# Side-chain chemistry at the interface of a minibinder and a Mut7-C RNAse domain

A binder for this site on a Mut7-C RNAse domain-containing protein from Gammaproteobacteria must cover strands, short helices and loops, where nonpolar side chains lie among charges and exposed backbone. Burying the nonpolar groups is generally favorable, but polar groups that lose their water need new partners. The starting minibinder, 63 residues long, approaches this mixed surface with strands and a helix.

Target sequence: MPQDGIPTGRIVIGEPGAEPRAPFCPVAPLRFLCDEMLNGFAQWLRVAGYDTVVPAPGQPDRQLMAQARDENRWLITADDDLLQFADAPLYVIHLTADSEESRRRELTLRVDLDWCVAPFSRCKTCNTPLERASDWQIAHFHPGAVPADQTTVWACPACRQLFWEGNHVRRMRGVLETMNGWRKPRSD

Starting binder sequence: MKVPFDNSSGKLIMEVEYYKEGPVKAEITLYDDNGEVLEKRLATPDEVARIEAIIERLERLNQ

Structure prediction before any mutation:
């Protein structure tokens, strides 16, 4: 008999409603590893604040699985080849939608993803956490690029990029808020 | 409680035995293509968190 009345149903990989979900671990943030074909997708996850890695092109599937396991990451892929691994239910998020926007919507619903968890806390290009830009960084990374009226500027120390609340950042915030609106309301 | 995971062909590929109480939270059994046990081990703490999220999802789907 099932104990405590918990369902004994089976999870079938690849069918709607049967896919494994990313865990919400109370002591660890969600971290991702995106398939090389999903670099644009990974950039949006980084803009939202998630630690998201894209591996070098051409890595074998076995190495991708090993990286996901070793680094405690959810491996996001649009290809079903990774479902051949028996432990894929614990590590792989297979997205079946055929466009990047619909894949972002699919992920949002699958894991109740908060696209506004920590916006602009990580570099979209290289995944490095952003820091408050020093005067030296502002003067040397992109001389003259930051408008004189900006009071807060963030820098990526690895790829030497600058960010501030200009039109570009405001537009990206609007996109994040739209995607966050895809989340299902809590019923209670 | 035991949670079986099948591939799309209906073949069992993984089984998780989850314990709500006690020092062991979960055991994982992986199966190869022939249905033979490939690996049997305790879940790591990170894997327990993943398993708990999956179980929570299953409970919502079966309401």
């Amino acid at each position: 008999m099932p104990q405590d009345g918990i369902p004994t149903g089976r999870i079938v990989i690849g069918e709607p409603g049967a896919e494994p979900r990313a865990p919400f671990c109370p002591v660890a943030p969600l971290r991702f590893l995106c398939d090389e074909m999903l670099n644009g997708f990974a950039q949006w996850l980084r803009v939202a604040g998630y630690d998201t890695v894209v591996p070098a092109p051409g890595q074998p599937d076995r190495q991708l699985m090993a990286q996901a396991r070793d680094e405690n990451r959810w491996l996001i892929t649009a290809d079903d080849d990774l479902l051949q691994f028996a432990d894929a239910p614990l590590y792989v998020i297979h997205l079946t939608a055929d466009s990047e926007e619909s894949r972002r919507r699919e992920l949002t619903l699958r894991v109740d993803l908060d696209w506004c968890v920590a916006p602009f806390s990580r570099c979209k290009t290289c995944n490095t956490p952003l820091e408050r830009a020093s005067d030296w960084q502002i003067a040397h990374f992109h001389p003259g690029a930051v408008p004189a009226d900006q009071t807060t500027v963030w820098a990526c120390p690895a790829c030497r990029q600058l960010f501030w609340e200009g039109n570009h950042v405001r537009r990206m915030r609007g996109v994040l808020e739209t995607m966050n609106g895809w989340r299902k309301p809590r019923s209670d | 409680m035991k949670v079986p995971f099948d591939n799309s062909s209906g073949k069992l590929i993984m089984e998780v035995e989850y314990y709500k109480e006690g020092p062991v939270k979960a055991e994982i059994t992986l199966y190869d293509d022939n249905g033979e046990v490939l690996e049997k081990r305790l879940a790591t703490p990170d894997e327990v968190a993943r398993i708990e999220a999956i179980i929570e999802r299953l409970e919502r789907l079966n309401q």

All structures and effects on binding described here are computed, and none has been measured. Each candidate is made by editing the running best and is compared with it.

## M14F

Binder M14, on the second strand, rests against target D87, P89 and L90. In the prediction, M14F may render the binder far less potent than the starting design. No reliable placement emerges for the complex, perhaps because a rigid ring cannot follow the surface as flexible methionine does. M14 stays.

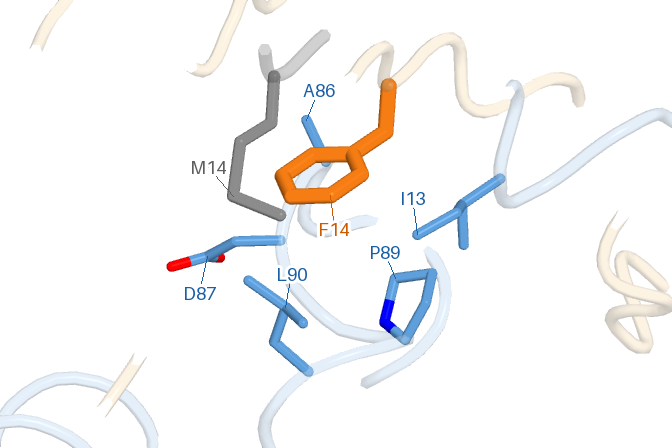
M14F near target I13, D87, P89 and L90, with the old side chain in gray, the new one in orange and target residues in blue. In every panel, a dashed line is a polar contact in that particular model; the description keeps to bonds found in a majority of the models.

## D6M and I13M

On the binder's first strand, D6 forms a salt bridge with target R10 and backbone hydrogen bonds with target I11 and I13. The binder's own I13, on the second strand, lies against target A86 and P89. The predicted interaction benefits from the paired edits, and this candidate becomes the running best.

The binder repositions: M6 pairs its backbone with target V12 and lays its side chain along G14, E15 and P16, while binder M13 keeps the isoleucine's partners. The salt bridge disappears, as do the contacts of binder M1, P4 and N62 with target I6, R10 and P7, respectively. The new strand alignment may suit the target better, although neither edit can be credited alone.

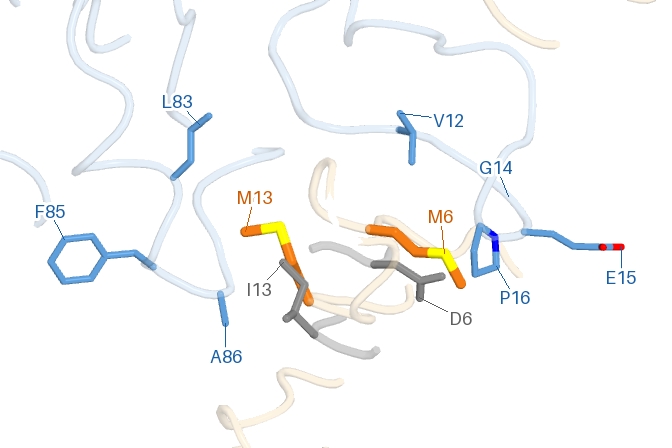
D6M and I13M with target V12, G14, E15, P16, L83 and A86.

## E47M

Binder E47, in the helix, sits against target L90 and Y91 and hydrogen-bonds to the tyrosine. E47M appears to impair predicted binding severely. The variant has no dependable bound arrangement. Methionine is a poor substitute for a carboxylate as a hydrogen-bond acceptor, suggesting that the bond to Y91 helps locate the helix. E47 is retained.

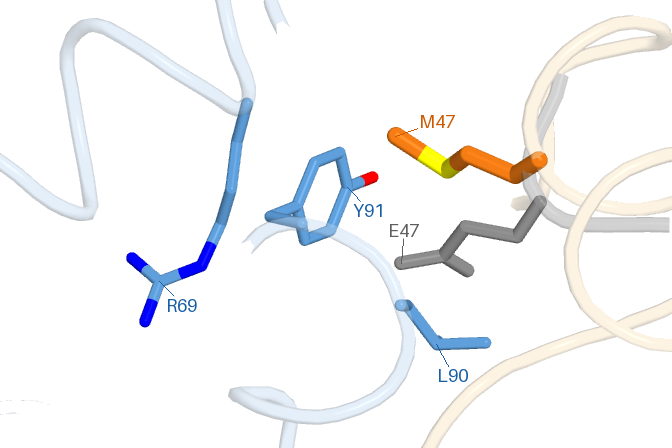
E47M beside target R69, L90 and Y91.

## N7V

Binder N7, on the first strand, only grazes target R10 and V12. Modelled in complex with the target, the N7V variant is seemingly a stronger binder, and the edit is carried forward.

Valine also makes only light contact, now extending to target I11 and L83. Elsewhere, binder M13 reaches target L83 and binder P4 reaches target E15, while binder R50 stops packing against target L90. Valine's preference for strands may steady this segment, making the gain largely indirect.

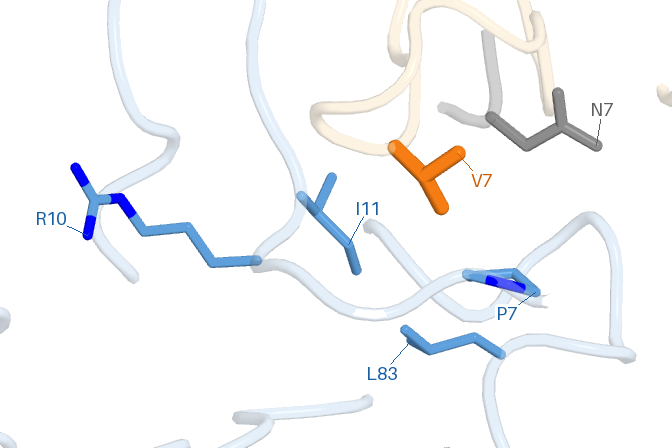
N7V among target P7, R10, I11 and L83.

## R50K

From the helix, binder R50 hydrogen-bonds to target N72 and the backbone of R73 and L90, and leans on W74 and Y91. R50K may render the binder more potent in the model, and it joins the running best. Lysine preserves the positive charge, the W74 contact and the bond to the L90 backbone, but gives up the rest. The contacts do not explain the gain.

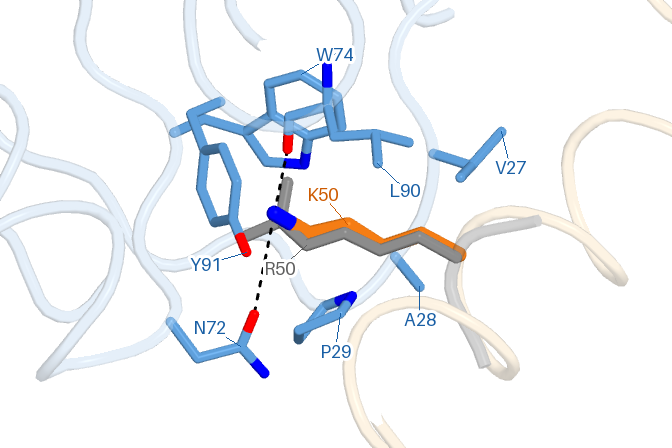
R50K with target V27, N72, W74, L90 and Y91.

## M13A and K50E

Binder M13 covers target L83, A86 and P89, while binder K50 meets target W74 and the L90 backbone. The computed interaction suffers greatly under M13A and K50E, and both are discarded. The model cannot place this binder with confidence. Alanine removes nonpolar bulk, and glutamate cannot donate a hydrogen bond to a backbone carbonyl, so either could be responsible.

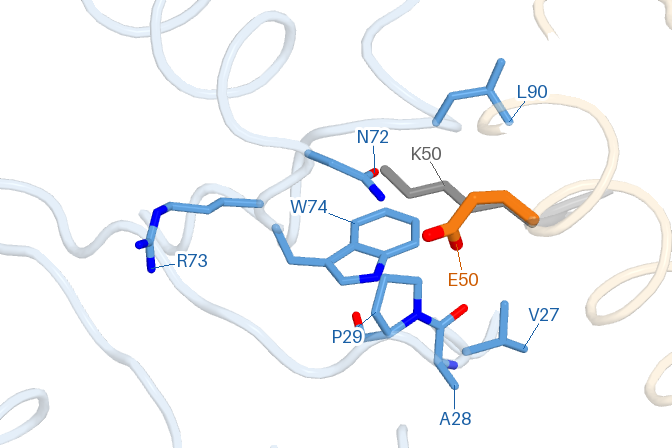
K50E, with the variant laid onto the earlier design's pose, near target N72, W74 and L90.

## I54R and L61F

Within the helix, binder I54 contacts target F24 and V27, whereas binder L61 has no persistent partner on the target. Together, I54R and L61F appear to impair modelled binding greatly, and neither is kept.

In an altered pose, R54 reaches target W74 and the P89 backbone, F61 still lacks a steady partner, and binder S8 loses its packing against target R10. Introducing charge at a nonpolar patch is a plausible cause, but an effect of L61F cannot be excluded.

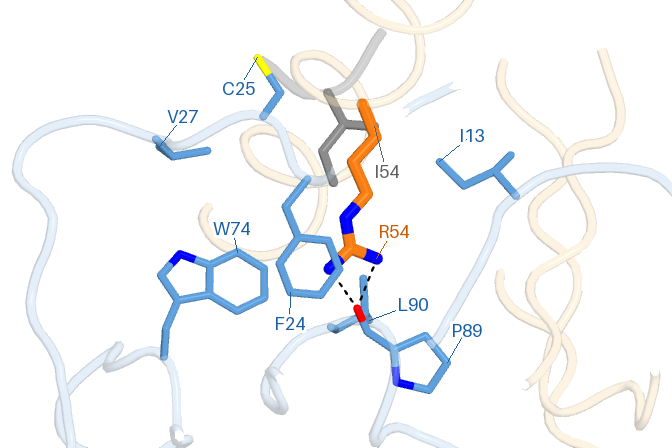
I54R with target F24, V27, W74 and P89.

## M6R

Binder M6 pairs with the backbone of target V12 and runs along V12, G14, E15 and P16. The modelled M6R variant is seemingly a much weaker binder, so methionine remains. The binder moves, leaving arginine just brushing V12 and binder S8 no longer resting on target R10. Although target E15 offers an opposite charge, no salt bridge forms with it, suggesting that this stretch is better served by nonpolar packing.

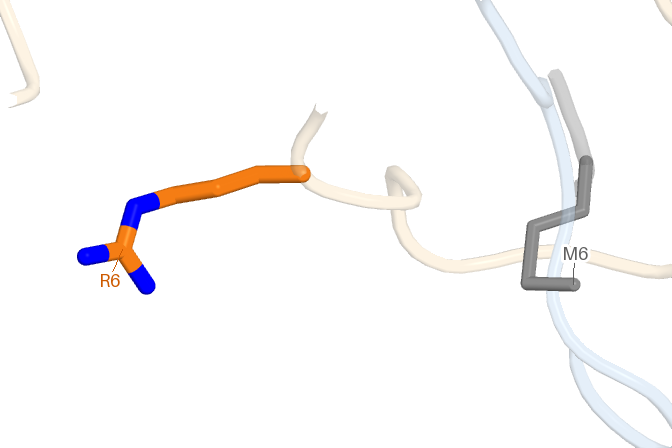
M6R, with the old binder laid onto the new pose and no target residue close enough to be drawn.

## M14K

Binder M14 still lies against target D87, P89 and L90. M14K is predicted to render the binder far less potent than the running best, and is set aside. No trustworthy complex results, despite the nearby acidic D87. Lysine is flexible but charged, and the earlier phenylalanine is nonpolar but rigid, so this position may require both flexibility and nonpolar character.

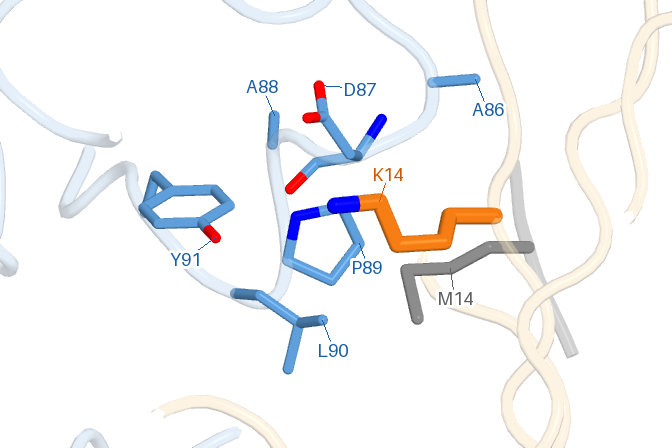
M14K, with the variant laid onto the earlier design's pose, near target D87, P89 and L90.

## P4R

Binder P4, on the first strand, touches target G14 and E15 and shares a backbone hydrogen bond with G14. The expected interaction with the target suffers heavily in the P4R variant, and proline stays. The variant's position on the target is unresolved. Proline restricts the backbone and may hold the strand ready for pairing, a role that arginine would fill poorly.

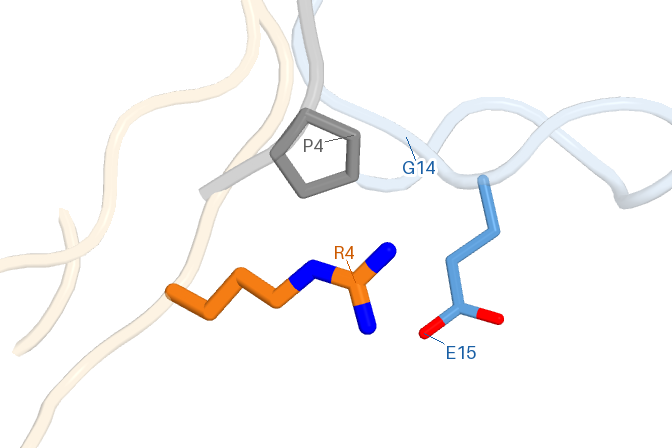
P4R, with the variant laid onto the earlier design's pose, beside target G14 and E15.

## F5W

Binder F5, also on the first strand, nestles against target I13, F24 and P89. F5W appears to weaken computed binding sharply and is not adopted.

Tryptophan keeps the same partners, but the binder shifts. Binder M14 gains packing and backbone pairing with target I13, and binder E15 forms a salt bridge with target R10. Meanwhile, the backbone bonds from binder P4 and M6 to target G14 and V12 are lost. The larger ring probably displaces the first strand, at a cost the new contacts do not repay.

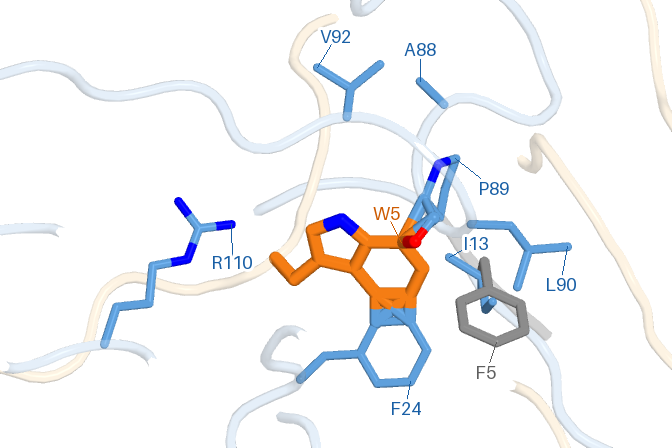
F5W, with the old binder laid onto the new pose, near target I13, F24 and P89.

## M6T and D46E

Binder M6 spans target V12 and G14 to P16, and binder D46, in the helix, touches target N72. Modelled with M6T and D46E, the variant is seemingly a far weaker binder, and the running best is unchanged.

E46 still meets N72, but T6 has no lasting target contact. As the binder moves, its P4 and S8 lose their backbone bonds to target G14 and R10. Threonine may be too short to replace methionine, although the paired edits prevent a firm attribution.

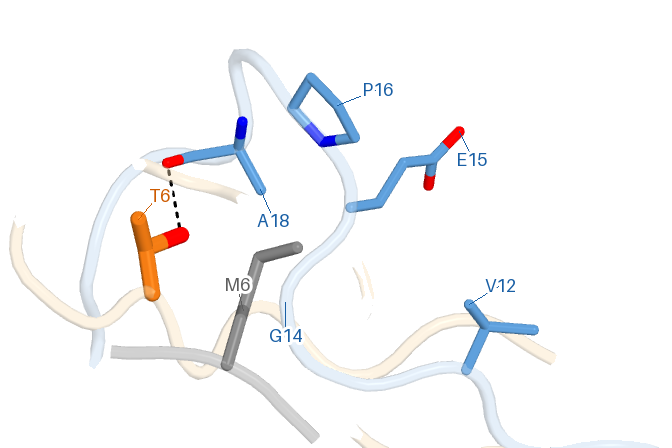
M6T with target V12, G14, E15 and P16.

## F5L and D46I

Binder F5 fills the space by target I13, F24 and P89, while binder D46 adjoins target N72. According to the model, F5L and D46I may render the binder much less potent, and both are dropped. No convincing bound structure is obtained. Leucine may underfill the phenylalanine's site, or isoleucine may sit poorly beside polar N72; the effects cannot be separated.

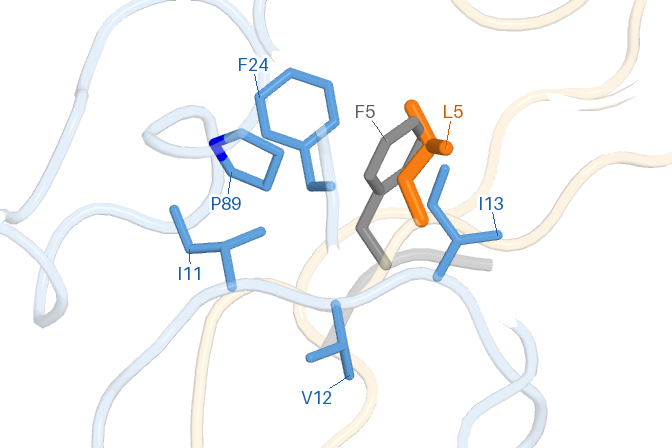
F5L, with the variant laid onto the earlier design's pose, near target I13, F24 and P89.

## A53K

Binder A53, in the helix, touches target V27. The predicted interaction benefits from A53K, which enters the running best. Lysine retains V27 and extends to target A28. No salt bridge appears, so the gain probably comes from the hydrocarbon portion of the side chain covering more of this loop.

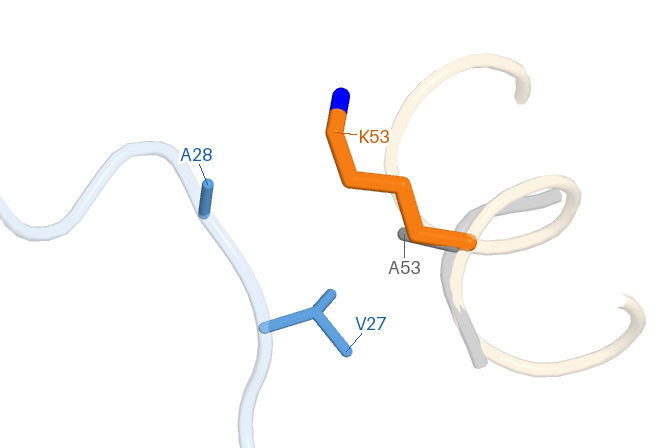
A53K beside target V27 and A28.

## M13D

Binder M13 rests on target L83, A86 and P89. M13D appears to impair predicted binding greatly, so methionine is kept. In the displaced complex, aspartate only skims A86 and P89, and binder R57 loses its hydrogen bond to the backbone of target P26. A short, charged side chain is probably ill suited to a patch that accommodates isoleucine or methionine.

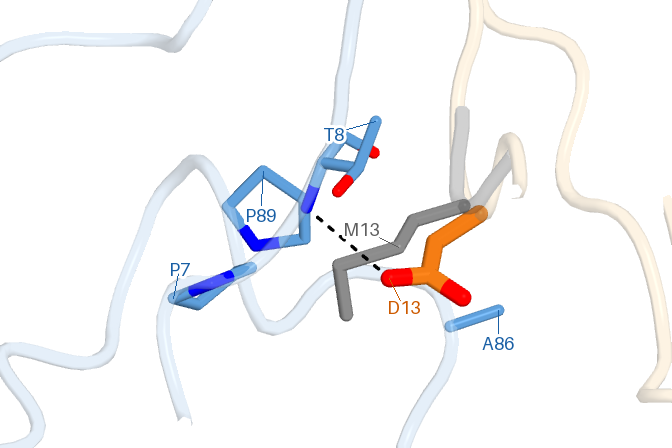
M13D, with the old binder laid onto the new pose, near target A86 and P89.

## What the target asks of a binder

The best design overall carries D6M, N7V, I13M, R50K and A53K. It is predicted to bind far better than the starting design, with a confidently modelled interface.

Final binder sequence: MKVPFMVSSGKLMMEVEYYKEGPVKAEITLYDDNGEVLEKRLATPDEVAKIEKIIERLERLNQ

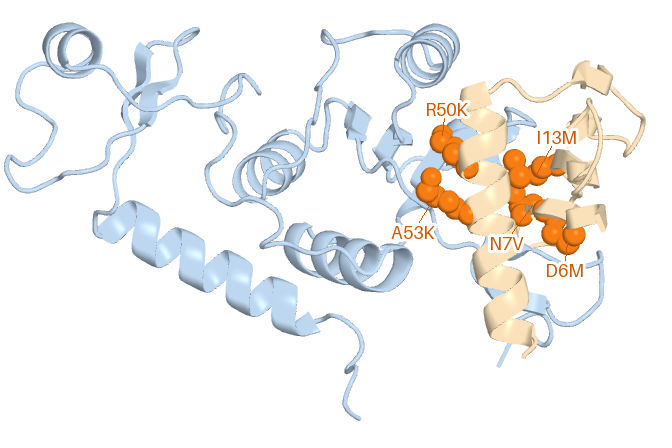
The whole final complex, with the target in pale blue, the binder in pale orange and the side chains that differ from the start as orange spheres.

The predictions favor a first strand whose backbone pairs through binder P4 and M6, continuing into loop residue S8, with target G14, V12 and R10, respectively. Along it, they favor proline at position 4, phenylalanine rather than the larger tryptophan at 5, a long nonpolar side chain at 6 and valine at 7. On the second strand, methionines at 13 and 14 suit the largely nonpolar target surface around L83, A86, P89 and L90.

In the helix, the models favor a hydrogen-bond acceptor at binder position 47 for target Y91, lysine at 50 for target W74 and the L90 backbone, and lysine at 53 for target V27 and A28. A nonpolar residue at 54, facing target F24 and V27, also seems preferable, though that evidence comes from paired edits.

The predictions argue against charge at binder positions 4, 6, 13 and 14, even where an opposite charge lies nearby, and against an aromatic ring at 14. Extra contacts elsewhere are not expected to compensate for disturbing the pairing of the first strand.